Tuning a nanobody against nitrogen regulatory protein P-II

A serine near the end of a helix sat at the middle of this site on nitrogen regulatory protein P-II (Terrabacteria group), touched by all three of the nanobody's CDR loops. Nothing was measured in a lab: every structure and outcome here was computed.

Target: MKEVMCIIRLNKVNKTKEALAEAGFPSITCRKVLGRGKKSIDKAYAEAYVEAGEIPPSSYGENLSERGRLIPKRFITLVVKDDEVKTVVDAVISVNSTGTPGDGKIFILPVDEVYRVRDGQSGESAI

Starting nanobody: QVQLVESGGGLVQAGDSLRLSCAASGRTRGTFALGWFRQALGKEREFVAVINKFTPDTYYTDSVKGRFTISRDNAKNTVYLQMNSLKPEDTAVYYCARGGVFRPGRVTRPEEYDYWGQGTQVTVSS

Here is the predicted structure of the unmutated complex.
């Protein structure tokens, strides 16, 4: 089993979830993160929120003055079988790749054990 | 199993238009690049166009840019190729194909596609 961890643009999250669901992976975890990008921090920060249709946090100016390089991203993670990793990676790349800096990254991590909390079952049948 | 079936080919005059369709039967899970290729008599199969399954992104070979338009209808599981201003050099068997990954701004090779149709003949007379 593998965990597939994706850091992607705010405006690509909905299409990425759609592509993963179509490929047979509707169960994902998604959360907000801050990440360092290669674009100008001021422009990239504003564009990320505008592209996602979100209002920038009132404190983002403090983040800029303190670190100067963090921008908002989305973190998507799911656990899959070893033979499913390629399909998930292909889905994420197909939706998110523009050929420009800031398209994101995918990390593949081993998962030793999975337990389903509902009934305590373990292994691939647990998810 | 995915089965791809092309339709809409035929014999036309130079300057005419044709619309090819490619319907997929069965599930297309794990295919994110939807493409058209063609093979003229005595030549290698060549890339024509590709569309992303989930975004509006497309890419075309140089010889068809501005004349051909690829599109899709995901609800019907169908891909289209609108071919305008046809030329005799467009004469070929046209194949639809589906592959695992879309990559922006590049010609894709036949080896990147997992599913192929049987082909439909397009003949353009002068």
């Amino acid at each position: 089993m593998k965990e597939v961890m994706c850091i992607i643009r705010l405006n690509k999250v909905n299409k990425t979830k759609e592509a993963l669901a179509e490929a047979g992976f509707p169960s994902i975890t998604c959360r907000k993160v801050l990440g360092r990008g290669k674009k100008s921090i001021d422009k990239a920060y504003a564009e990320a929120y505008v592209e996602a249709g979100e209002i920038p946090p009132s404190s983002y100016g403090e983040n800029l003055s303190e670190r100067g390089r963090l921008i908002p991203k989305r973190f998507i993670t799911l656990v899959v079988k070893d033979d499913e990793v390629k399909t998930v990676v292909d889905a994420v790349i197909s939706v998110n790749s523009t050929g420009t800096p800031g398209d994101g990254k995918i990390f593949i991590l081993p998962v030793d054990e999975v337990y389903r909390v509902r009934d305590g079952q373990s292994g691939e049948s647990a998810i | 199993q995915v089965q791809l079936v092309e339709s809409g080919g035929g014999l036309v005059q130079a300057g005419d238009s044709l619309r090819l369709s490619c319907a997929a039967s069965g599930r297309t899970r794990g295919t994110f690049a939807l493409g058209w290729f063609r093979q003229a008599l005595g030549k290698e199969r060549e890339f024509v166009a590709v569309i992303n399954k989930f975004t509006p992104d497309t890419y075309y070979t140089d010889s068809v840019k501005g004349r051909f338009t690829i599109s899709r209808d995901n609800a019907k599981n169908t891909v289209y190729l609108q071919m305008n201003s046809l030329k005799p050099e467009d004469t070929a068997v046209y194949y639809c194909a589906r592959g695992g990954v879309f990559r922006p701004g590049r010609v894709t090779r036949p080896e990147e596609y997992d599913y192929w149709g049987q082909g439909t003949q397009v003949t353009v007379s002068s």

Numbering runs sequentially along each chain, with no antibody scheme. That serine, target Ser94, lay against binder Phe32 and formed hydrogen bonds with binder Asn52 and Phe102. The starting nanobody was the first running best.

Trial 1 put isoleucine in place of Thr28 and glutamate in place of Gly30, both in CDR1. Thr28 had no lasting contact, and Gly30 grazed target Ala23 and Thr87. The predicted verdict was an equivalent binder, so neither mutation was kept. Glu30 rested on target Thr87 and binder Phe54 picked up target Val95, apparently to little effect, while Ile28 stayed unengaged.

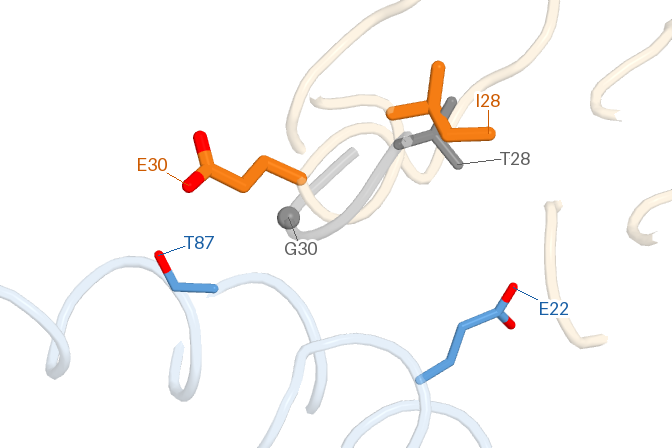
Ile28 and Glu30 with target Glu22 and Thr87, with old side chains gray, new ones orange and target residues blue. Each close-up shows one of several predicted models, with close polar atoms joined by dashes; a bond that most other predictions lack is treated as absent in the text.

Trial 2 tried phenylalanine in place of CDR2's Thr55, which brushed target Val95, and tyrosine in place of CDR3's Pro104, which lay on target Ser97 and Thr98. The modelled hold on the target was weaker, and the pair was dropped. No reliable pose emerged, so it is only a guess that one of the rings was too bulky.

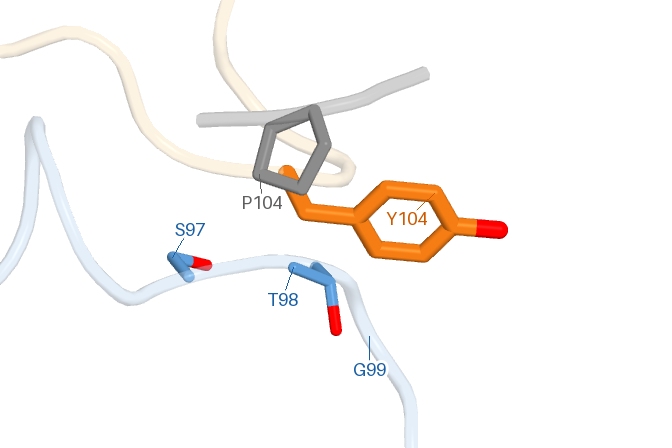
Tyrosine in place of Pro104, with target Ser97, Thr98 and Gly99.

Trial 3 placed alanine in place of Gly100 and leucine in place of Arg103 in CDR3. Gly100 skimmed target Asp90 and Ser94, while Arg103 had no steady partner. Together the mutations favored predicted binding and were kept. Ala100 touched as lightly as glycine had, but Leu103 settled on target Ile93. That hydrophobic pairing may have helped, as may a stiffer loop from the alanine.

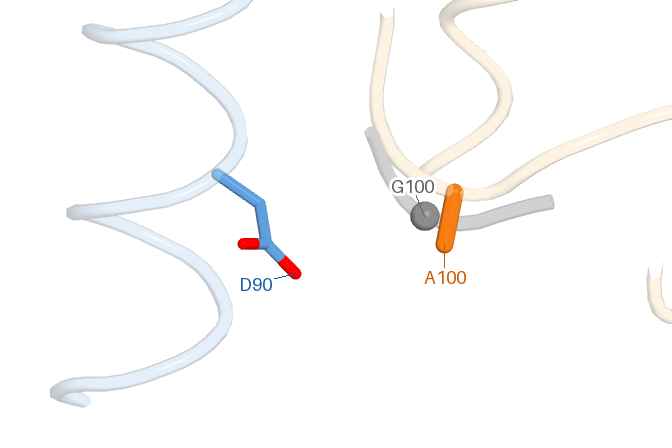
Alanine in place of Gly100, with target Asp90.

Trial 4 used tyrosine in place of Phe32, which sat on target Ala91 and Ser94, and asparagine in place of CDR2's Asp57, which just reached target Lys12. Against the running best, the prediction was about equal, and neither was retained. Tyr32 added contact with target Asp90 and Asn57 had no stable partner, seemingly minor changes.

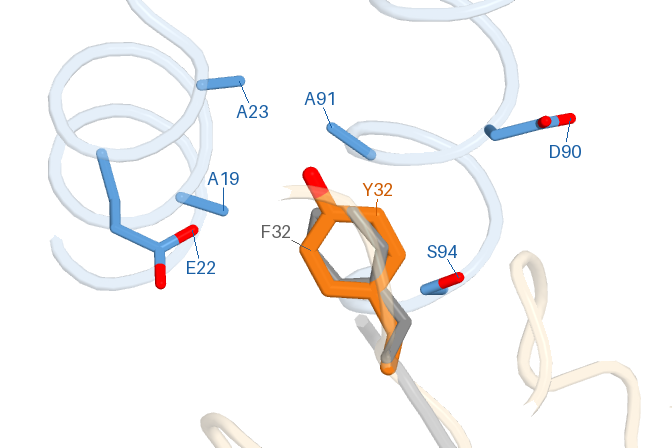
Tyrosine in place of Phe32, with target Ala19, Glu22, Asp90, Ala91 and Ser94.

Trial 5 put glutamate in place of Asn52 and histidine in place of Thr55 in CDR2. Asn52 hydrogen-bonded to the backbone of target Ser94, and Thr55 by now rested on target Val95. Carrying both, the binder was predicted to bind far worse and was discarded. It could not be placed with confidence. Glutamate lacks asparagine's hydrogen-bond donor, a plausible cause, though histidine could also have crowded the site.

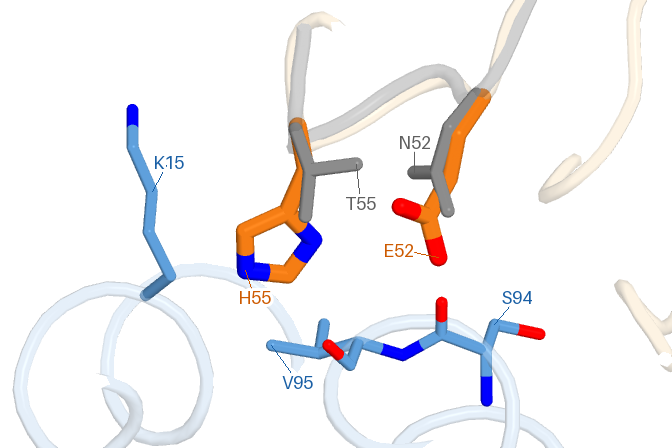
Glu52 and His55 laid onto the earlier pose, with target Lys15, Ser94 and Val95.

Trial 6 tried asparagine in place of Phe102 and tyrosine in place of Leu103. Phe102 lay against target Ser94 and bonded to it through the backbone, while Leu103 covered target Ile93. The computed verdict was a badly impaired binder, which was set aside. There was no trustworthy pose, but making both hydrophobic residues more polar may have spoiled CDR3's fit on the helix.

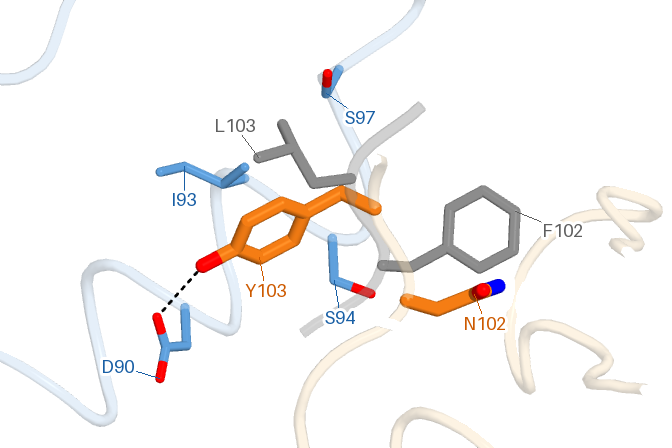
Asn102 and Tyr103, with target Asp90, Ile93, Ser94 and Ser97.

Trial 7 combined tyrosine in place of Phe32, still on target Ala91 and Ser94, with isoleucine in place of CDR2's Phe54, which lay across target Glu18, Ala19 and Glu22. The predicted hold was stronger, and both went forward. Tyr32 gained hydrogen bonds to target Glu22 and the Ala19 backbone, plus packing against Ala19 and Asp90. Ile54 kept the old partners, added target Lys15 and Val95, and made a backbone hydrogen bond to Lys15. Binder Lys53 also leaned on target Glu22. Since Tyr32 had brought no gain in trial 4, the isoleucine or the combination probably mattered.

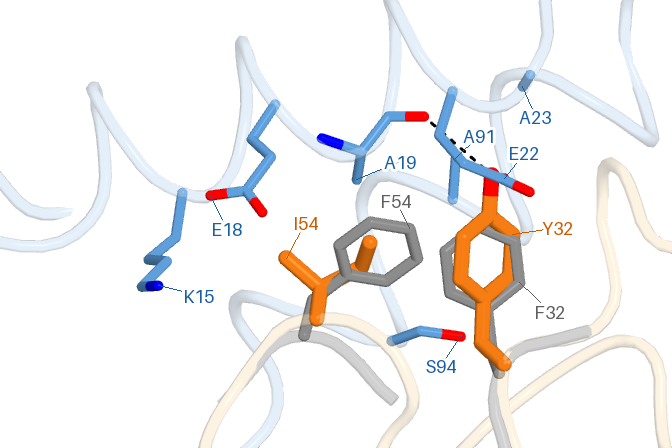
Tyr32 and Ile54, with target Lys15, Glu18, Ala19, Glu22, Ala91 and Ser94.

Trial 8 put methionine in place of Ile54, in that same patch, and valine in place of Pro104, on target Ser97 and Thr98. The pair strongly disfavored modelled binding and was dropped. With no dependable pose, there were no contacts to explain the loss.

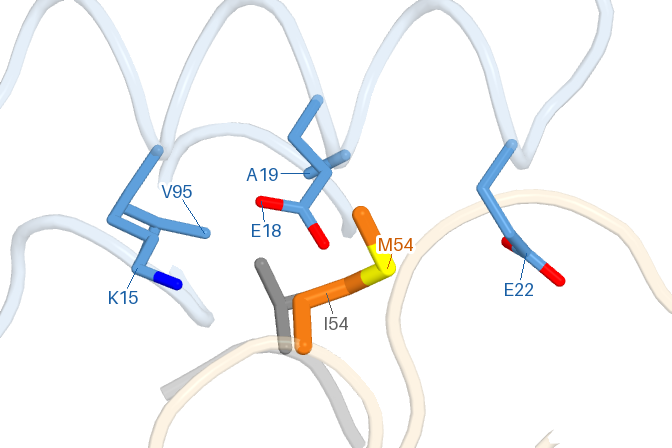
Methionine in place of Ile54, laid onto the earlier pose, with target Lys15, Glu18, Ala19, Glu22 and Val95.

Trial 9 tested valine in place of Thr28, which now grazed target Glu22, and isoleucine in place of Thr55, on target Val95. Compared with the running best, predicted binding was equivalent, and neither was kept. Val28 still only grazed, while Ile55 added target Lys15. Losses elsewhere may have offset that: binder Ile54's hydrogen bond to target Lys15, and the packing of binder Tyr32 and Lys53 against target Asp90 and Glu22, respectively.

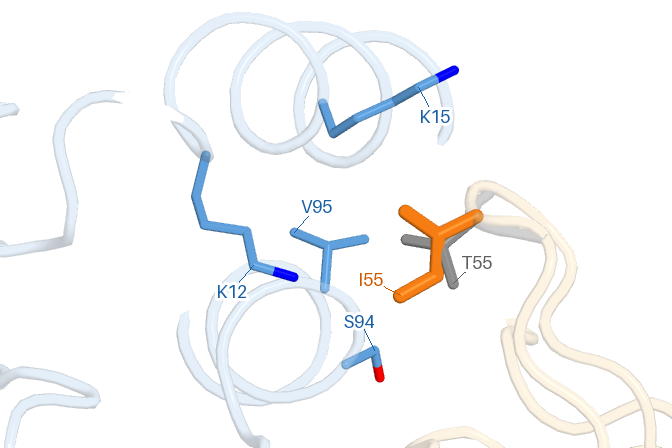
Isoleucine in place of Thr55, with target Lys12, Lys15, Ser94 and Val95.

Trial 10 returned phenylalanine in place of Ile54, between target Ala19 and Val95, and put aspartate in place of Leu103, on target Ile93. With these, the binder was expected to bind far worse than the running best, and was rejected. Its pose was uncertain. Phe54 had been tolerated earlier, so suspicion fell mainly on a negative charge facing a hydrophobic side chain.

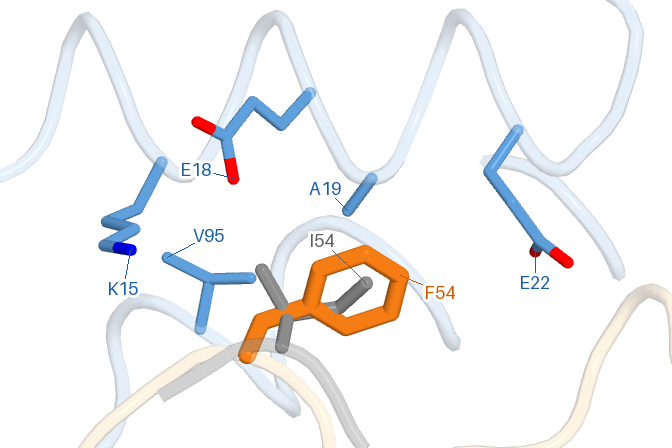
Phenylalanine in place of Ile54, with target Lys15, Glu18, Ala19, Glu22 and Val95.

Trial 11 paired tyrosine in place of Gly30, whose backbone bonded to target Glu22, with methionine in place of Ile54, which touched target Lys15, Glu18, Ala19, Glu22 and Val95. The predicted verdict was an improved binder, the new running best. Tyr30 lay on target Ala23 and Thr87, and Met54 kept every partner except Glu22. Binder Tyr32 lost its bond to target Ala19, and binder Lys53 its packing on Glu22. The surface covered by the new ring may have outweighed those losses, though neither mutation was tested alone.

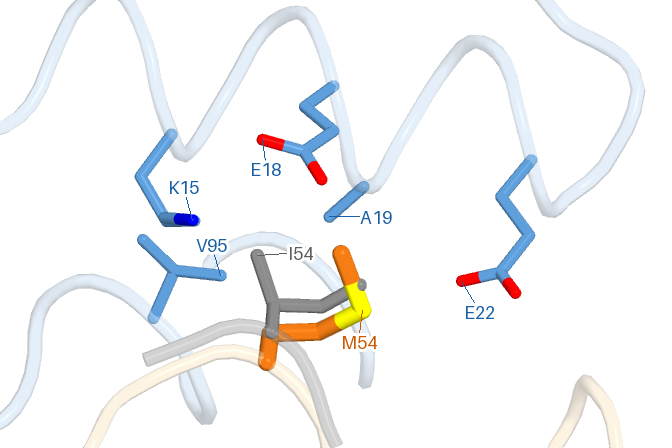
Methionine in place of Ile54, with target Lys15, Glu18, Ala19, Glu22 and Val95.

Trial 12 put arginine in place of Tyr32, which rested on target Asp90, Ala91 and Ser94, and tyrosine in place of Phe102, also on Ser94. The computed hold was weaker, so both were dropped. Arg32 formed a salt bridge with target Glu22 and bonded to the Ala19 backbone but left Asp90. Tyr102 kept phenylalanine's contacts, and binder Met54 lost its packing on target Lys15. Perhaps burying more polar groups cost more than the new bonds repaid.

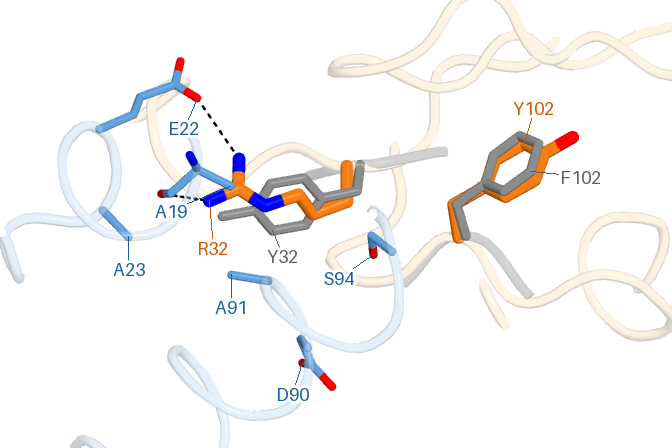
Arg32 and Tyr102, with target Ala19, Glu22, Asp90, Ala91 and Ser94.

Trial 13 tried lysine in place of Tyr30, proline in place of Val101 and isoleucine in place of Phe102. On the target, Tyr30 touched Ala23 and Thr87, Val101 touched Asp90 and Ile93, and Phe102 held Ser94. The trio heavily disfavored predicted binding and was discarded. No credible pose remained. Proline may have distorted CDR3, or the lost rings may have been needed for packing.

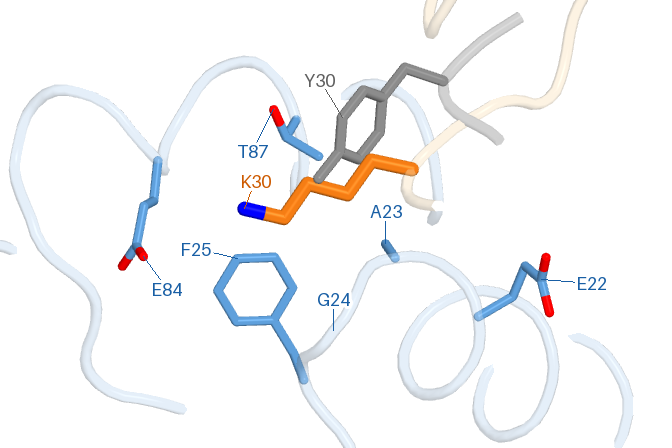
Lysine in place of Tyr30, with target Glu22, Ala23, Glu84 and Thr87.

Trial 14 used arginine in place of Lys53, valine in place of Pro104 and glycine in place of CDR3's Glu111. Lys53 formed a salt bridge with target Glu22, Pro104 sat on target Ser97 and Thr98, and Glu111 had no lasting contact. Against the running best, modelled binding was stronger, and all three were kept. Arg53 preserved the bridge and Gly111 stayed unengaged. Val104 extended to target Gly99 and made a backbone hydrogen bond to Ser97. Valine has the backbone NH that proline lacks, which may have helped. Yet Met54 and Val104 had fared badly together in trial 8, so their value apparently depended on the other residues present.

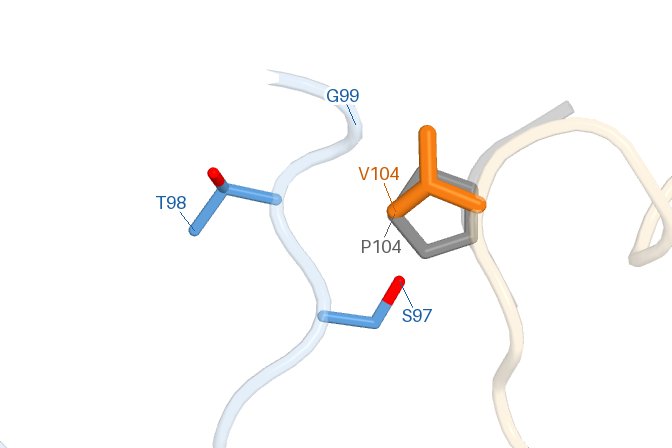
Valine in place of Pro104, with target Ser97, Thr98 and Gly99.

Trial 15 put phenylalanine in place of Tyr32, on target Ala91 and Ser94, and glycine in place of Arg53, the partner of target Glu22. So mutated, the binder was predicted to bind far worse and was not kept. No firm pose was found. Phe32 had served in earlier designs, making the loss of the salt bridge the likelier cause.

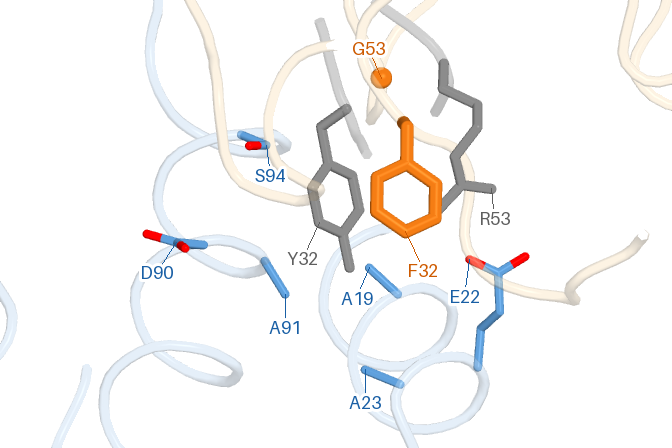
Phe32 and Gly53 laid onto the earlier pose, with target Ala19, Glu22, Ala91 and Ser94.

The overall best came from trial 14 and was predicted to bind far better than the start, with a confidently modelled interface. Its new residues were Tyr30, Tyr32, Arg53, Met54, Ala100, Leu103, Val104 and Gly111.

Final nanobody: QVQLVESGGGLVQAGDSLRLSCAASGRTRYTYALGWFRQALGKEREFVAVINRMTPDTYYTDSVKGRFTISRDNAKNTVYLQMNSLKPEDTAVYYCARGAVFLVGRVTRPGEYDYWGQGTQVTVSS

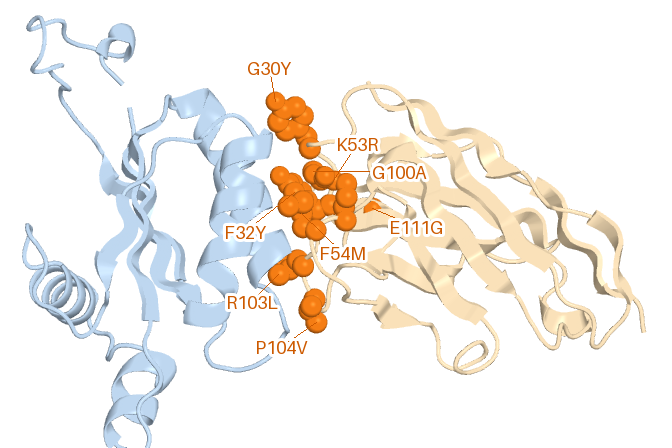
The final complex, with the target pale blue, the binder pale orange and side chains that differ from the start as orange spheres.

The predictions favored a binder that surrounded target Ser94 with aromatic rings at 32 and 102 and a hydrogen-bonding asparagine at 52. They also favored a positive charge at 53 for target Glu22, aliphatic side chains at 101 and 103 for target Ile93, and a nonaromatic hydrophobic residue at 54 between target Ala19 and Val95. At the edges, the best design laid Tyr30 over target Ala23 and Thr87, and Val104 along the target loop at Ser97. Because mutations came in groups, the warnings remain inferences: the predictions argued against acids at binder positions 52 and 103, arginine at 32, rings at 55, and removing either the ring at 102 or the charge at 53.